# Mutating a minibinder against a TerB family protein

The target is a TerB family tellurite resistance protein from Sphingobacteriaceae.

Target sequence: MGIRYEKDTILNWINEMGKFLRLVVGLWEGFDKSQNPVDIETGYRDFFKQERSDLLQLNEDELKQFADRLEPEQLRPLALLFLYDGLINKEVQLLQRAKLLLEYQAAKTGNFSFEDFEHLATIDRYLK

Starting binder sequence: MEELARAVRRAYRRLLRRARPSEKVARQARRQLVRFERRFRRIDDPDEARRLADGYIAFFAYMFRVARQERAQ

A model of the two together, with the target as the first chain:
């Protein structure tokens, strides 16, 4: 019961987070905010129960501690939200956080995908 | 288009032989090759296909290089 219920809950979370991230990516790629209104601040609140401003105040160790409280499946989505938020809003600090979390997620889980590689390359290009 | 997919498979096989990664890493890399094949089949634009193929070659080179460094530790 508990394990199955938690599995079903995290799967629903993954699906809804995925839909939200597709909208954020579309905002970045489309550059037309009026046709695709996406509230990134609400994304942090709804999916991670945190204010964007609070997450941005965390230092590296505090961010890792926060990440340790998340389910493993939530780490990459948070990193991607930081990434696209940072690309859209041109905030280097968010790109640095995205990189930190992608690397931390890979180290913690042992999973590293082509998509992870592409995102790190994008971040590195912008950070130079 | 078929030439690009063959190039990716050739690079993958060569890098795998040279790196001799652990079973875990080898399984991960194989899964990523399967994902490449699946995505590649859906691409109609030759420029997009080339970008994807080039990207996967670079990715496999990176993945197997890291795997070698970890084993040397």
């Amino acid at each position: 019961m508990g394990i199955r219920y938690e599995k079903d809950t995290i799967l629903n979370w993954i699906n809804e987070m995925g839909k939200f991230l597709r909208l954020v990516v579309g905002l970045w790629e489309g550059f037309d905010k009026s046709q695709n209104p996406v509230d990134i601040e609400t994304g942090y609140r709804d999916f991670f129960k945190q204010e964007r401003s609070d997450l941005l105040q965390l230092n590296e160790d505090e961010l890792k501690q926060f990440a340790d409280r998340l389910e493993p499946e939530q780490l990459r989505p948070l990193a991607l939200l930081f990434l696209y938020d940072g690309l859209i809003n041109k905030e280097v600090q968010l790109l640095q956080r995205a990189k930190l979390l992608l690397e931390y997620q890979a180290a913690k889980t042992g999973n590293f995908s082509f998509e992870d590689f592409e995102h790190l390359a994008t971040i590195d290009r912008y950070l130079k | 288009m078929e030439e690009l997919a063959r190039a990716v498979r050739r690079a993958y096989r060569r890098l795998l032989r040279r790196a001799r990664p652990s079973e875990k890493v080898a399984r991960q890399a194989r899964r990523q090759l399967v994902r490449f094949e699946r995505r590649f089949r859906r691409i109609d634009d030759p420029d997009e296909a080339r970008r994807l193929a080039d990207g996967y070659i670079a990715f496999f080179a990176y993945m197997f290089r890291v795997a070698r460094q970890e084993r040397a530790q």

All structures described here, and every gain, loss or absence of effect, are computed rather than measured.

## Gly55Leu/Phe59Trp

With Gly55Leu/Phe59Trp in the binder's third helix, the modelled interface deteriorates relative to the starting design, which remains the reference. Leucine fills out glycine's marginal contact with target Phe114 and Phe117 and reaches Glu118. Tryptophan, however, keeps only Phe114 and Phe117 of phenylalanine's partners, losing Phe112 and Ser113. Binder Gln28 and Gln32 also lose their hydrogen bonds to the target backbone, suggesting that the added bulk displaces the binder.

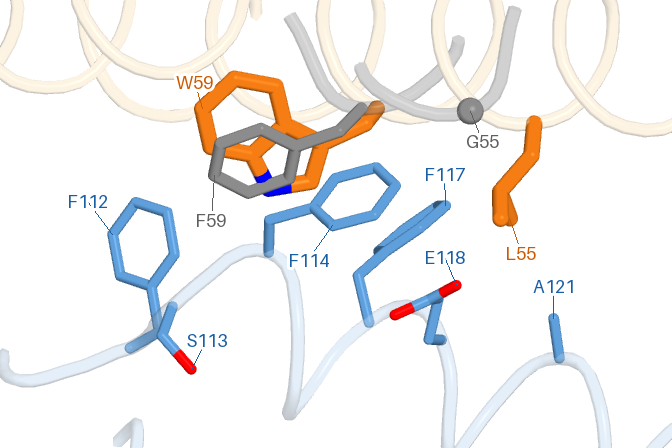
Gly55Leu/Phe59Trp near target Phe112, Phe114, Phe117 and Glu118, with old side chains gray, new ones orange and target residues blue. Each close-up shows one of several predicted models, with close polar atoms joined by dashes; the text goes by what most predictions agree on, which may be fewer bonds.

## Arg35Gly/Phe59Ile

Arg35Gly/Phe59Ile is predicted to be strongly deleterious, and no reliable binding arrangement emerges. In the reference, Arg35 of the second helix forms a salt bridge with target Glu115. Glycine removes that charge and tends to loosen helices, while branched isoleucine lacks the flat ring that meets the target's phenylalanines. Either change could be responsible.

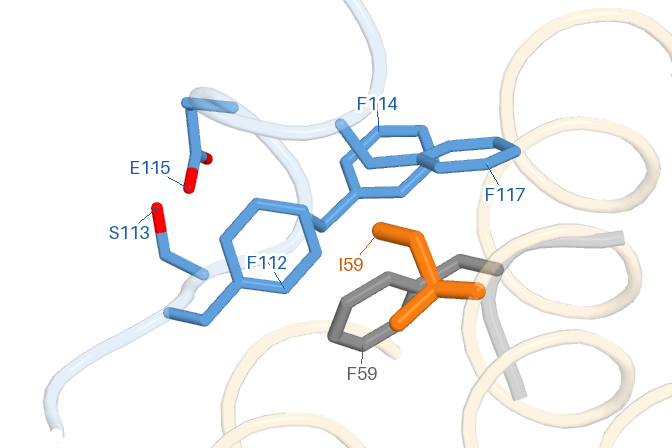
Phe59Ile, overlaid on the reference pose, beside target Phe112, Ser113, Phe114 and Phe117.

## Lys24Arg/Arg39Ala

Lys24Arg/Arg39Ala, both in the second helix, leaves the modelled interface about as good as before, and the reference stands. Arginine, like lysine, only grazes target Thr109 and Gly110. Alanine gives up Arg39's salt bridge with target Glu115, so this ion pair appears dispensable, perhaps because water competes for both charges.

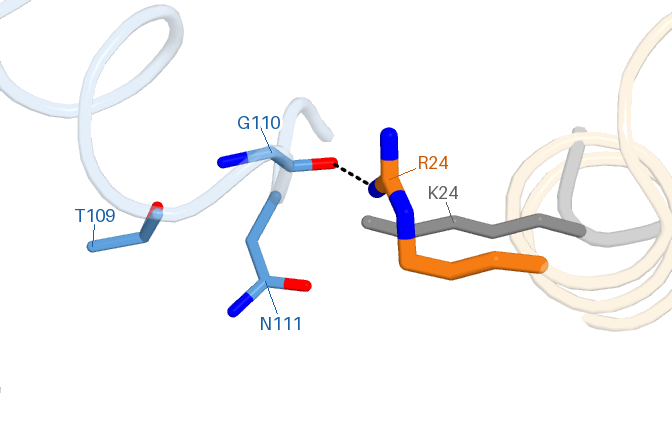
Lys24Arg beside target Thr109, Gly110 and Asn111.

## Gln28Asn/Met63Trp

The modelled interface improves with Gln28Asn/Met63Trp, and this variant becomes the reference. Asparagine, one methylene shorter than glutamine, keeps the hydrogen bond to the backbone of target Gly110 and adds one to that of Phe112. In the third helix, tryptophan rests against target Phe112, which methionine only skimmed.

Binder Lys24 also gains a hydrogen bond to the backbone of target Thr109, while binder Tyr62 bonds to target Glu103 and contacts Leu120. The pair seems to seat the binder more closely, though neither mutation can be credited alone.

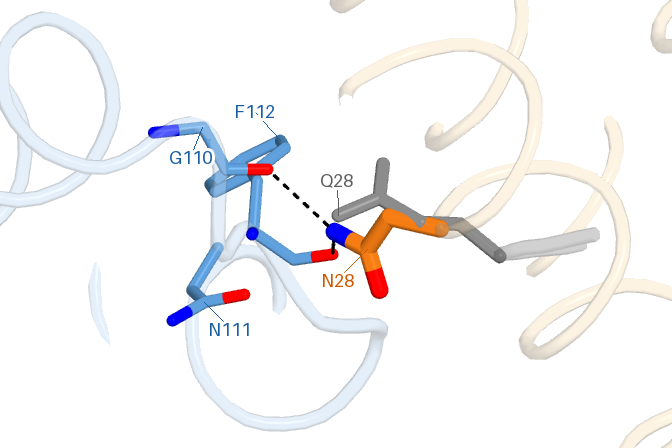
Gln28Asn beside target Gly110, Asn111 and Phe112.

## Asn28Tyr/Ala58Ser

Asn28Tyr/Ala58Ser is predicted to be deleterious and is not kept. Tyrosine lies against target Gly110 and Asn111 but makes neither of asparagine's backbone hydrogen bonds. Serine, in the third helix, retains alanine's contact with target Phe117 while placing a hydroxyl beside a nonpolar ring. Both plausibly worsen the chemical match.

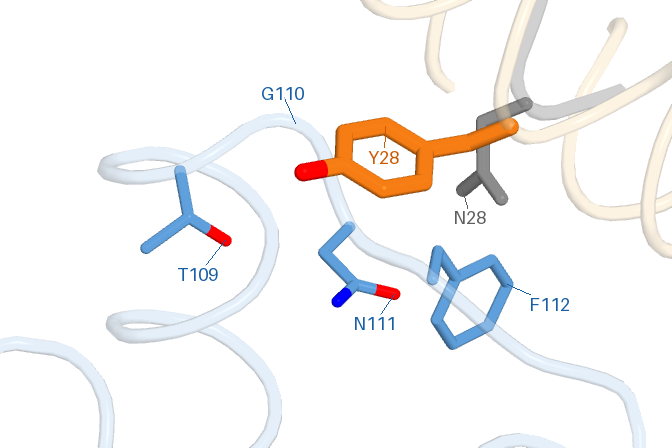
Asn28Tyr beside target Gly110, Asn111 and Phe112.

## Gln32Arg/Phe59Leu

For Gln32Arg/Phe59Leu, the prediction is sharply deleterious, with the binder's placement left uncertain. In the reference, Gln32 touches target Ser113 and hydrogen-bonds to the backbone of Phe114. Longer, charged arginine may not reproduce that geometry, and leucine offers the target's rings less surface than Phe59 does.

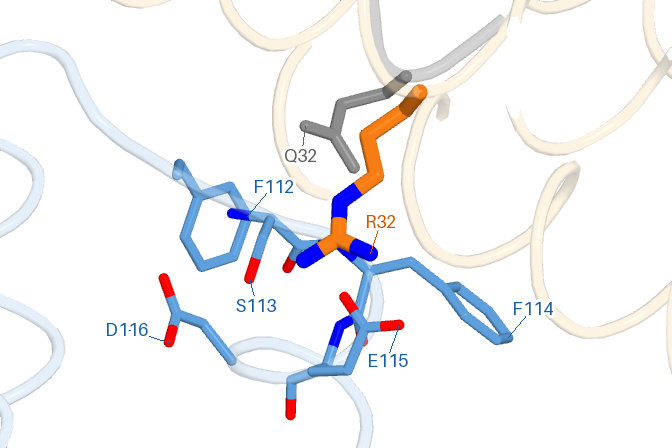
Gln32Arg, superimposed on the reference pose, near target Ser113, Phe114 and Glu115.

## Leu52Val/Gly55Pro

Leu52Val/Gly55Pro makes the modelled interface deteriorate severely, leaving no dependable docked structure. Both original residues make only glancing contact with target Phe114, as Gly55 does with Phe117, so lost contacts explain little. A likelier cause is distortion of the third helix by proline, which cannot donate a backbone hydrogen bond.

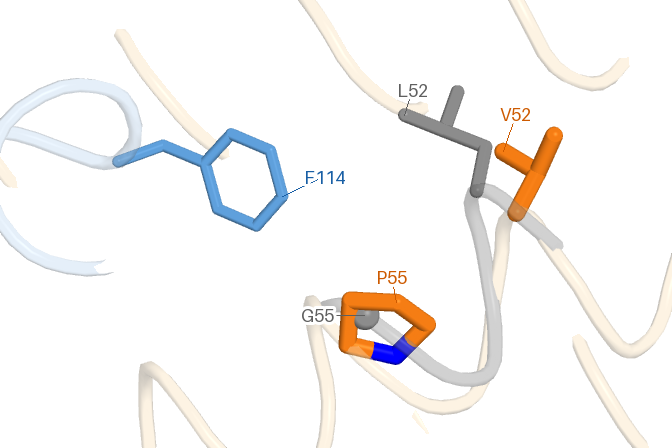
Leu52Val/Gly55Pro near target Phe114.

## Lys24Gly/Ala58Phe

The predicted effect of Lys24Gly/Ala58Phe is deleterious, so the reference is unchanged. Glycine loses Lys24's contact and backbone hydrogen bond with target Thr109, and may weaken the second helix. Phenylalanine meets target Phe117 just as alanine does, gaining no further partner for its extra size.

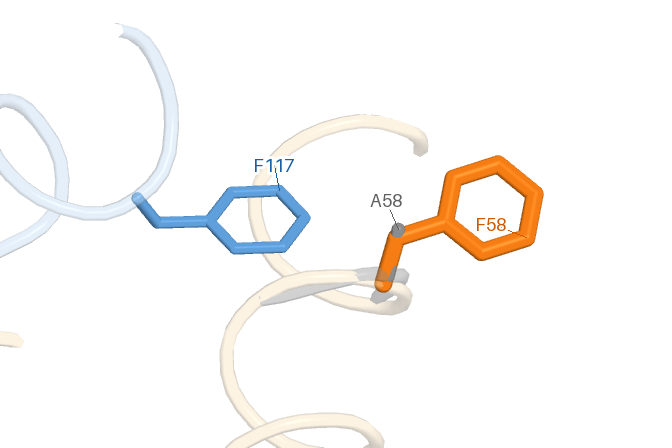
Ala58Phe beside target Phe117.

## Pro21Gly/Val66Leu

Pro21Gly/Val66Leu is predicted to be beneficial and becomes the new reference, retaining Asn28 and Trp63. Valine at position 66 in the third helix makes no lasting contact, whereas the longer leucine reaches target Glu103 and Phe112. Position 21 lies in a loop and engages the target in neither form, so any effect there is presumably indirect.

Binder Asn28 gains contact with target Asn111, and binder Glu70 with target Ala107. The hydrogen bonds from Lys24 to target Thr109 and from Asn28 to target Phe112 disappear, suggesting that broader packing can outweigh individual polar links.

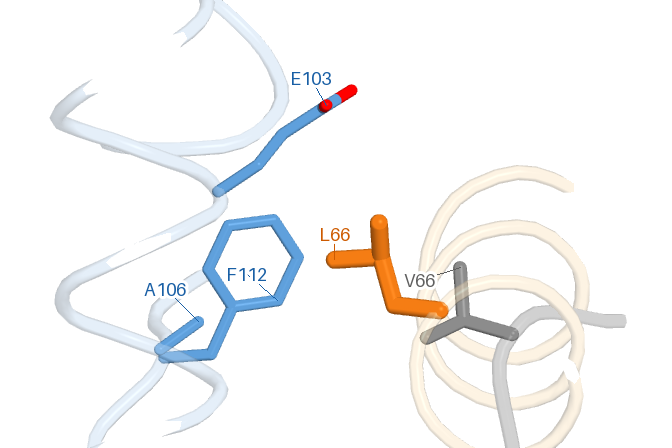
Val66Leu beside target Glu103, Ala106 and Phe112.

## Phe59Leu/Tyr62His

Under Phe59Leu/Tyr62His the modelled interface deteriorates drastically, and the complex cannot be placed with confidence. The reference's Tyr62 lays its ring against target Phe112, Phe117 and Leu120 while hydrogen-bonding to Glu103. Shorter, more polar histidine probably cannot do both, although the simultaneous loss of the Phe59 ring obscures its share of the damage.

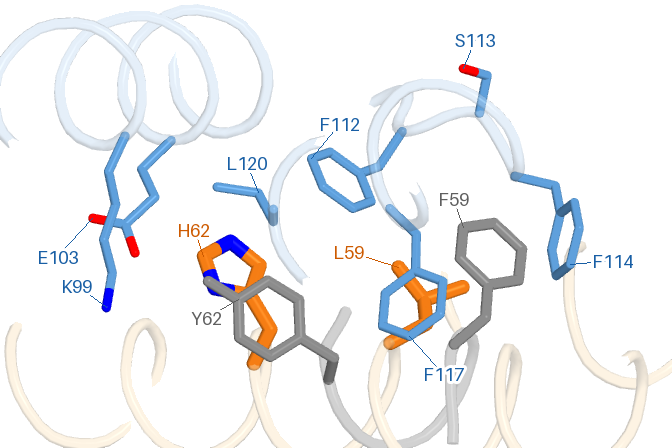
Phe59Leu/Tyr62His near target Glu103, Phe112, Phe114, Phe117 and Leu120.

## Val25Ile/Asn28Gln

Val25Ile/Asn28Gln, in the second helix, is deleterious in the model and is set aside. Each mutation adds one carbon, yet isoleucine only brushes target Gly110, where valine sits snugly. Glutamine keeps the contact with target Asn111 but loses the hydrogen bond to Gly110. Since glutamine makes that bond in the starting design, its fit appears to depend on the surrounding residues.

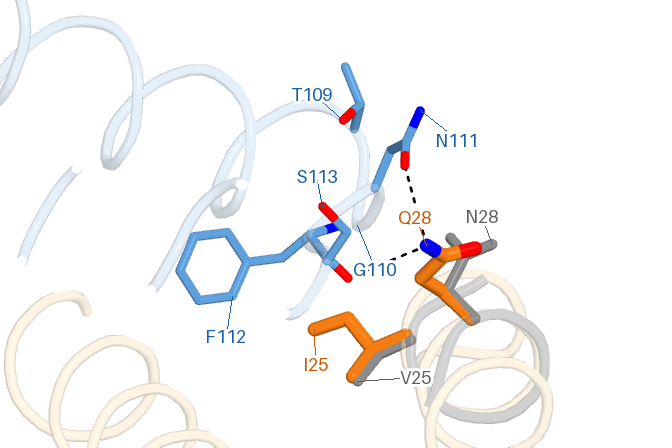
Val25Ile/Asn28Gln beside target Gly110, Asn111 and Phe112.

## Lys24Arg/Glu70Ala

Lys24Arg/Glu70Ala is predicted to be neutral and does not replace the reference. Arginine makes firmer contact with target Thr109 than lysine does, while alanine gives up Glu70's contact with target Ala107. These peripheral changes may be minor, or they may cancel.

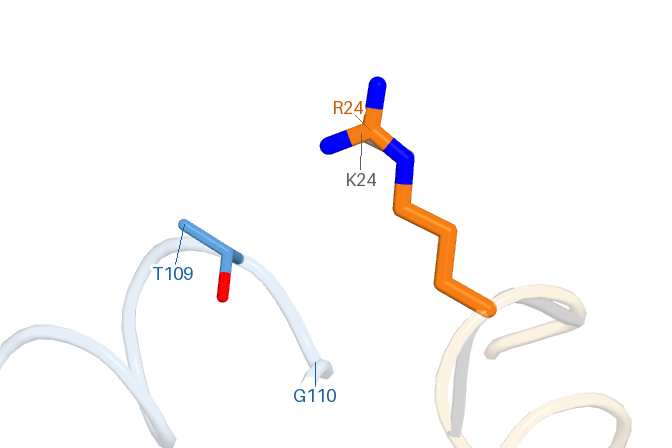
Lys24Arg beside target Thr109 and Gly110.

## Tyr56Val/Tyr62Trp

A steep deterioration of the modelled interface follows Tyr56Val/Tyr62Trp, with no trustworthy bound arrangement. Valine removes the ring that Tyr56, in the third helix, sets against target Phe114. Tryptophan keeps position 62 aromatic, but changes its shape and lacks the hydroxyl suited to target Glu103. Aromatic character at position 62 is thus not enough to sustain this variant.

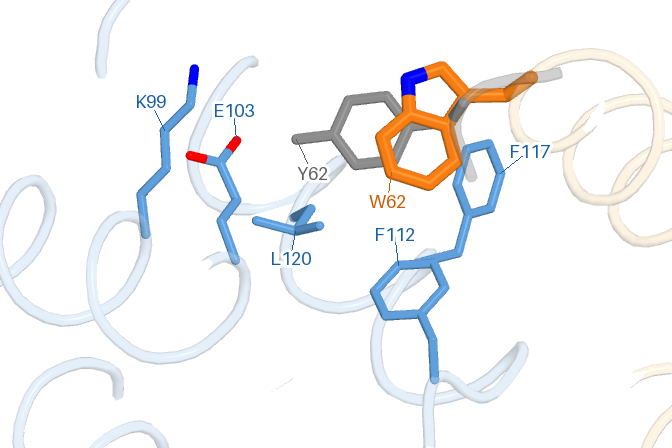
Tyr62Trp near target Glu103, Phe112, Phe117 and Leu120.

## Val25Tyr/Ala58Phe

Val25Tyr/Ala58Phe is predicted to be highly deleterious. Tyrosine extends valine's contact with target Gly110 to Thr109, and phenylalanine again meets only target Phe117. Binder Asn28 shifts its packing from target Asn111 to Gly110, which binder Trp63 now also touches. These contacts do not explain so large a decline, though crowding by the two rings is possible.

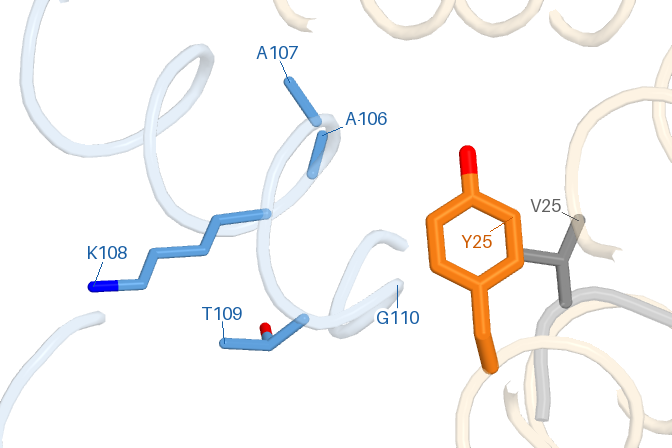
Val25Tyr beside target Ala107, Thr109 and Gly110.

## Phe59Leu/Trp63Phe

The modelled interface deteriorates greatly with Phe59Leu/Trp63Phe. Leucine still reaches target Phe112, Phe114 and Phe117 but loses Ser113, while phenylalanine at position 63 keeps target Phe112 and adds Ala106.

In the second helix, Val25 loses its contact with target Gly110 and Asn28 its hydrogen bond there. Binder Gln32 moves from target Ser113 to Phe112, gaining a backbone hydrogen bond. Shrinking both side chains appears to disturb how the neighbouring helix meets the target loop.

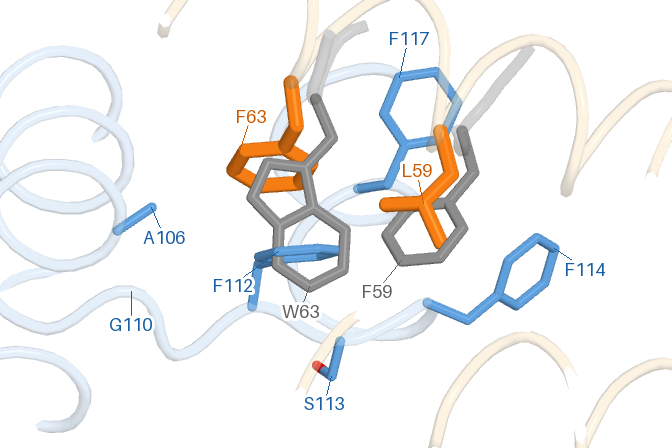
Phe59Leu/Trp63Phe near target Ala106, Phe112, Ser113, Phe114 and Phe117.

## Tyr56Phe/Ala58Val

Tyr56Phe/Ala58Val is predicted to be deleterious and is not carried forward. Position 56 still contacts target Phe114, and position 58 target Phe117, so the contacts offer no explanation. The missing hydroxyl may matter, as may valine's extra bulk and lower helix propensity.

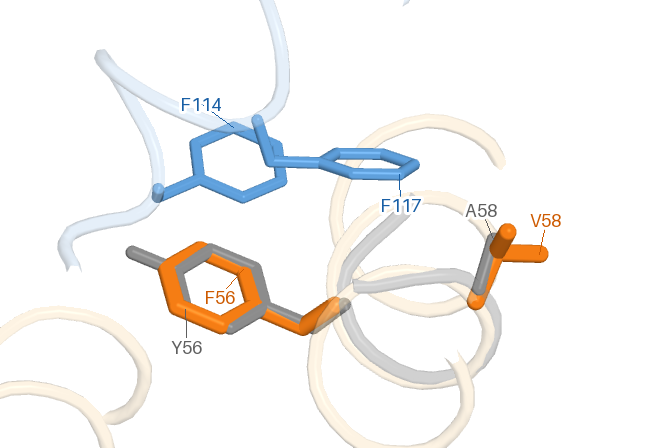
Tyr56Phe/Ala58Val beside target Phe114 and Phe117.

## The final design and what the target favors

The best design carries Pro21Gly/Gln28Asn/Met63Trp/Val66Leu. Its interface is confidently modelled and predicted to be far better than the starting one.

Final binder sequence: MEELARAVRRAYRRLLRRARGSEKVARNARRQLVRFERRFRRIDDPDEARRLADGYIAFFAYWFRLARQERAQ

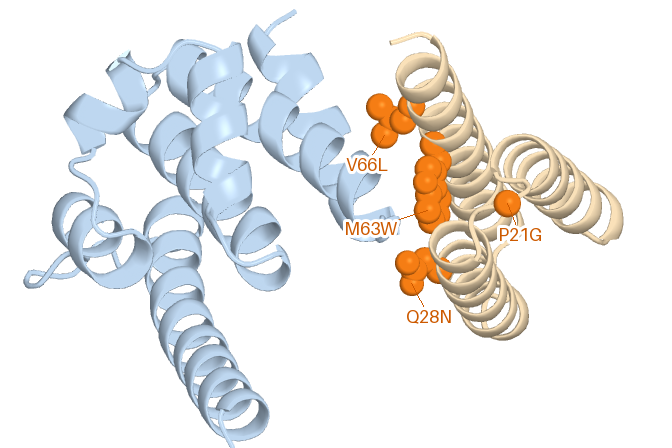
The final complex, with the target pale blue, the binder pale orange and side chains that differ from the start as orange spheres.

The predictions favor a fitted aromatic and hydrophobic face on the binder's third helix, covering target Phe112, Phe114 and Phe117. Phe59 spans all three, and Tyr62 combines ring packing with a hydrogen bond to target Glu103. Tyr56 covers target Phe114, Trp63 and Leu66 surround target Phe112, and small Ala58 suits target Phe117.

On the second helix, they favor compact Val25 against target Gly110, with the amides of Asn28 and Gln32 bonding to the backbone of target Gly110 and Phe114. Binder Arg39 and Glu70 appear replaceable, and position 24 accepts lysine or arginine.

The predictions argue against replacing Phe59 or Tyr62, enlarging positions 25 or 58, putting a bulky ring at 28, or introducing proline or glycine into the helices. Because every variant pairs two mutations, these preferences are inferences, firmest where they recur, as at positions 58 and 59.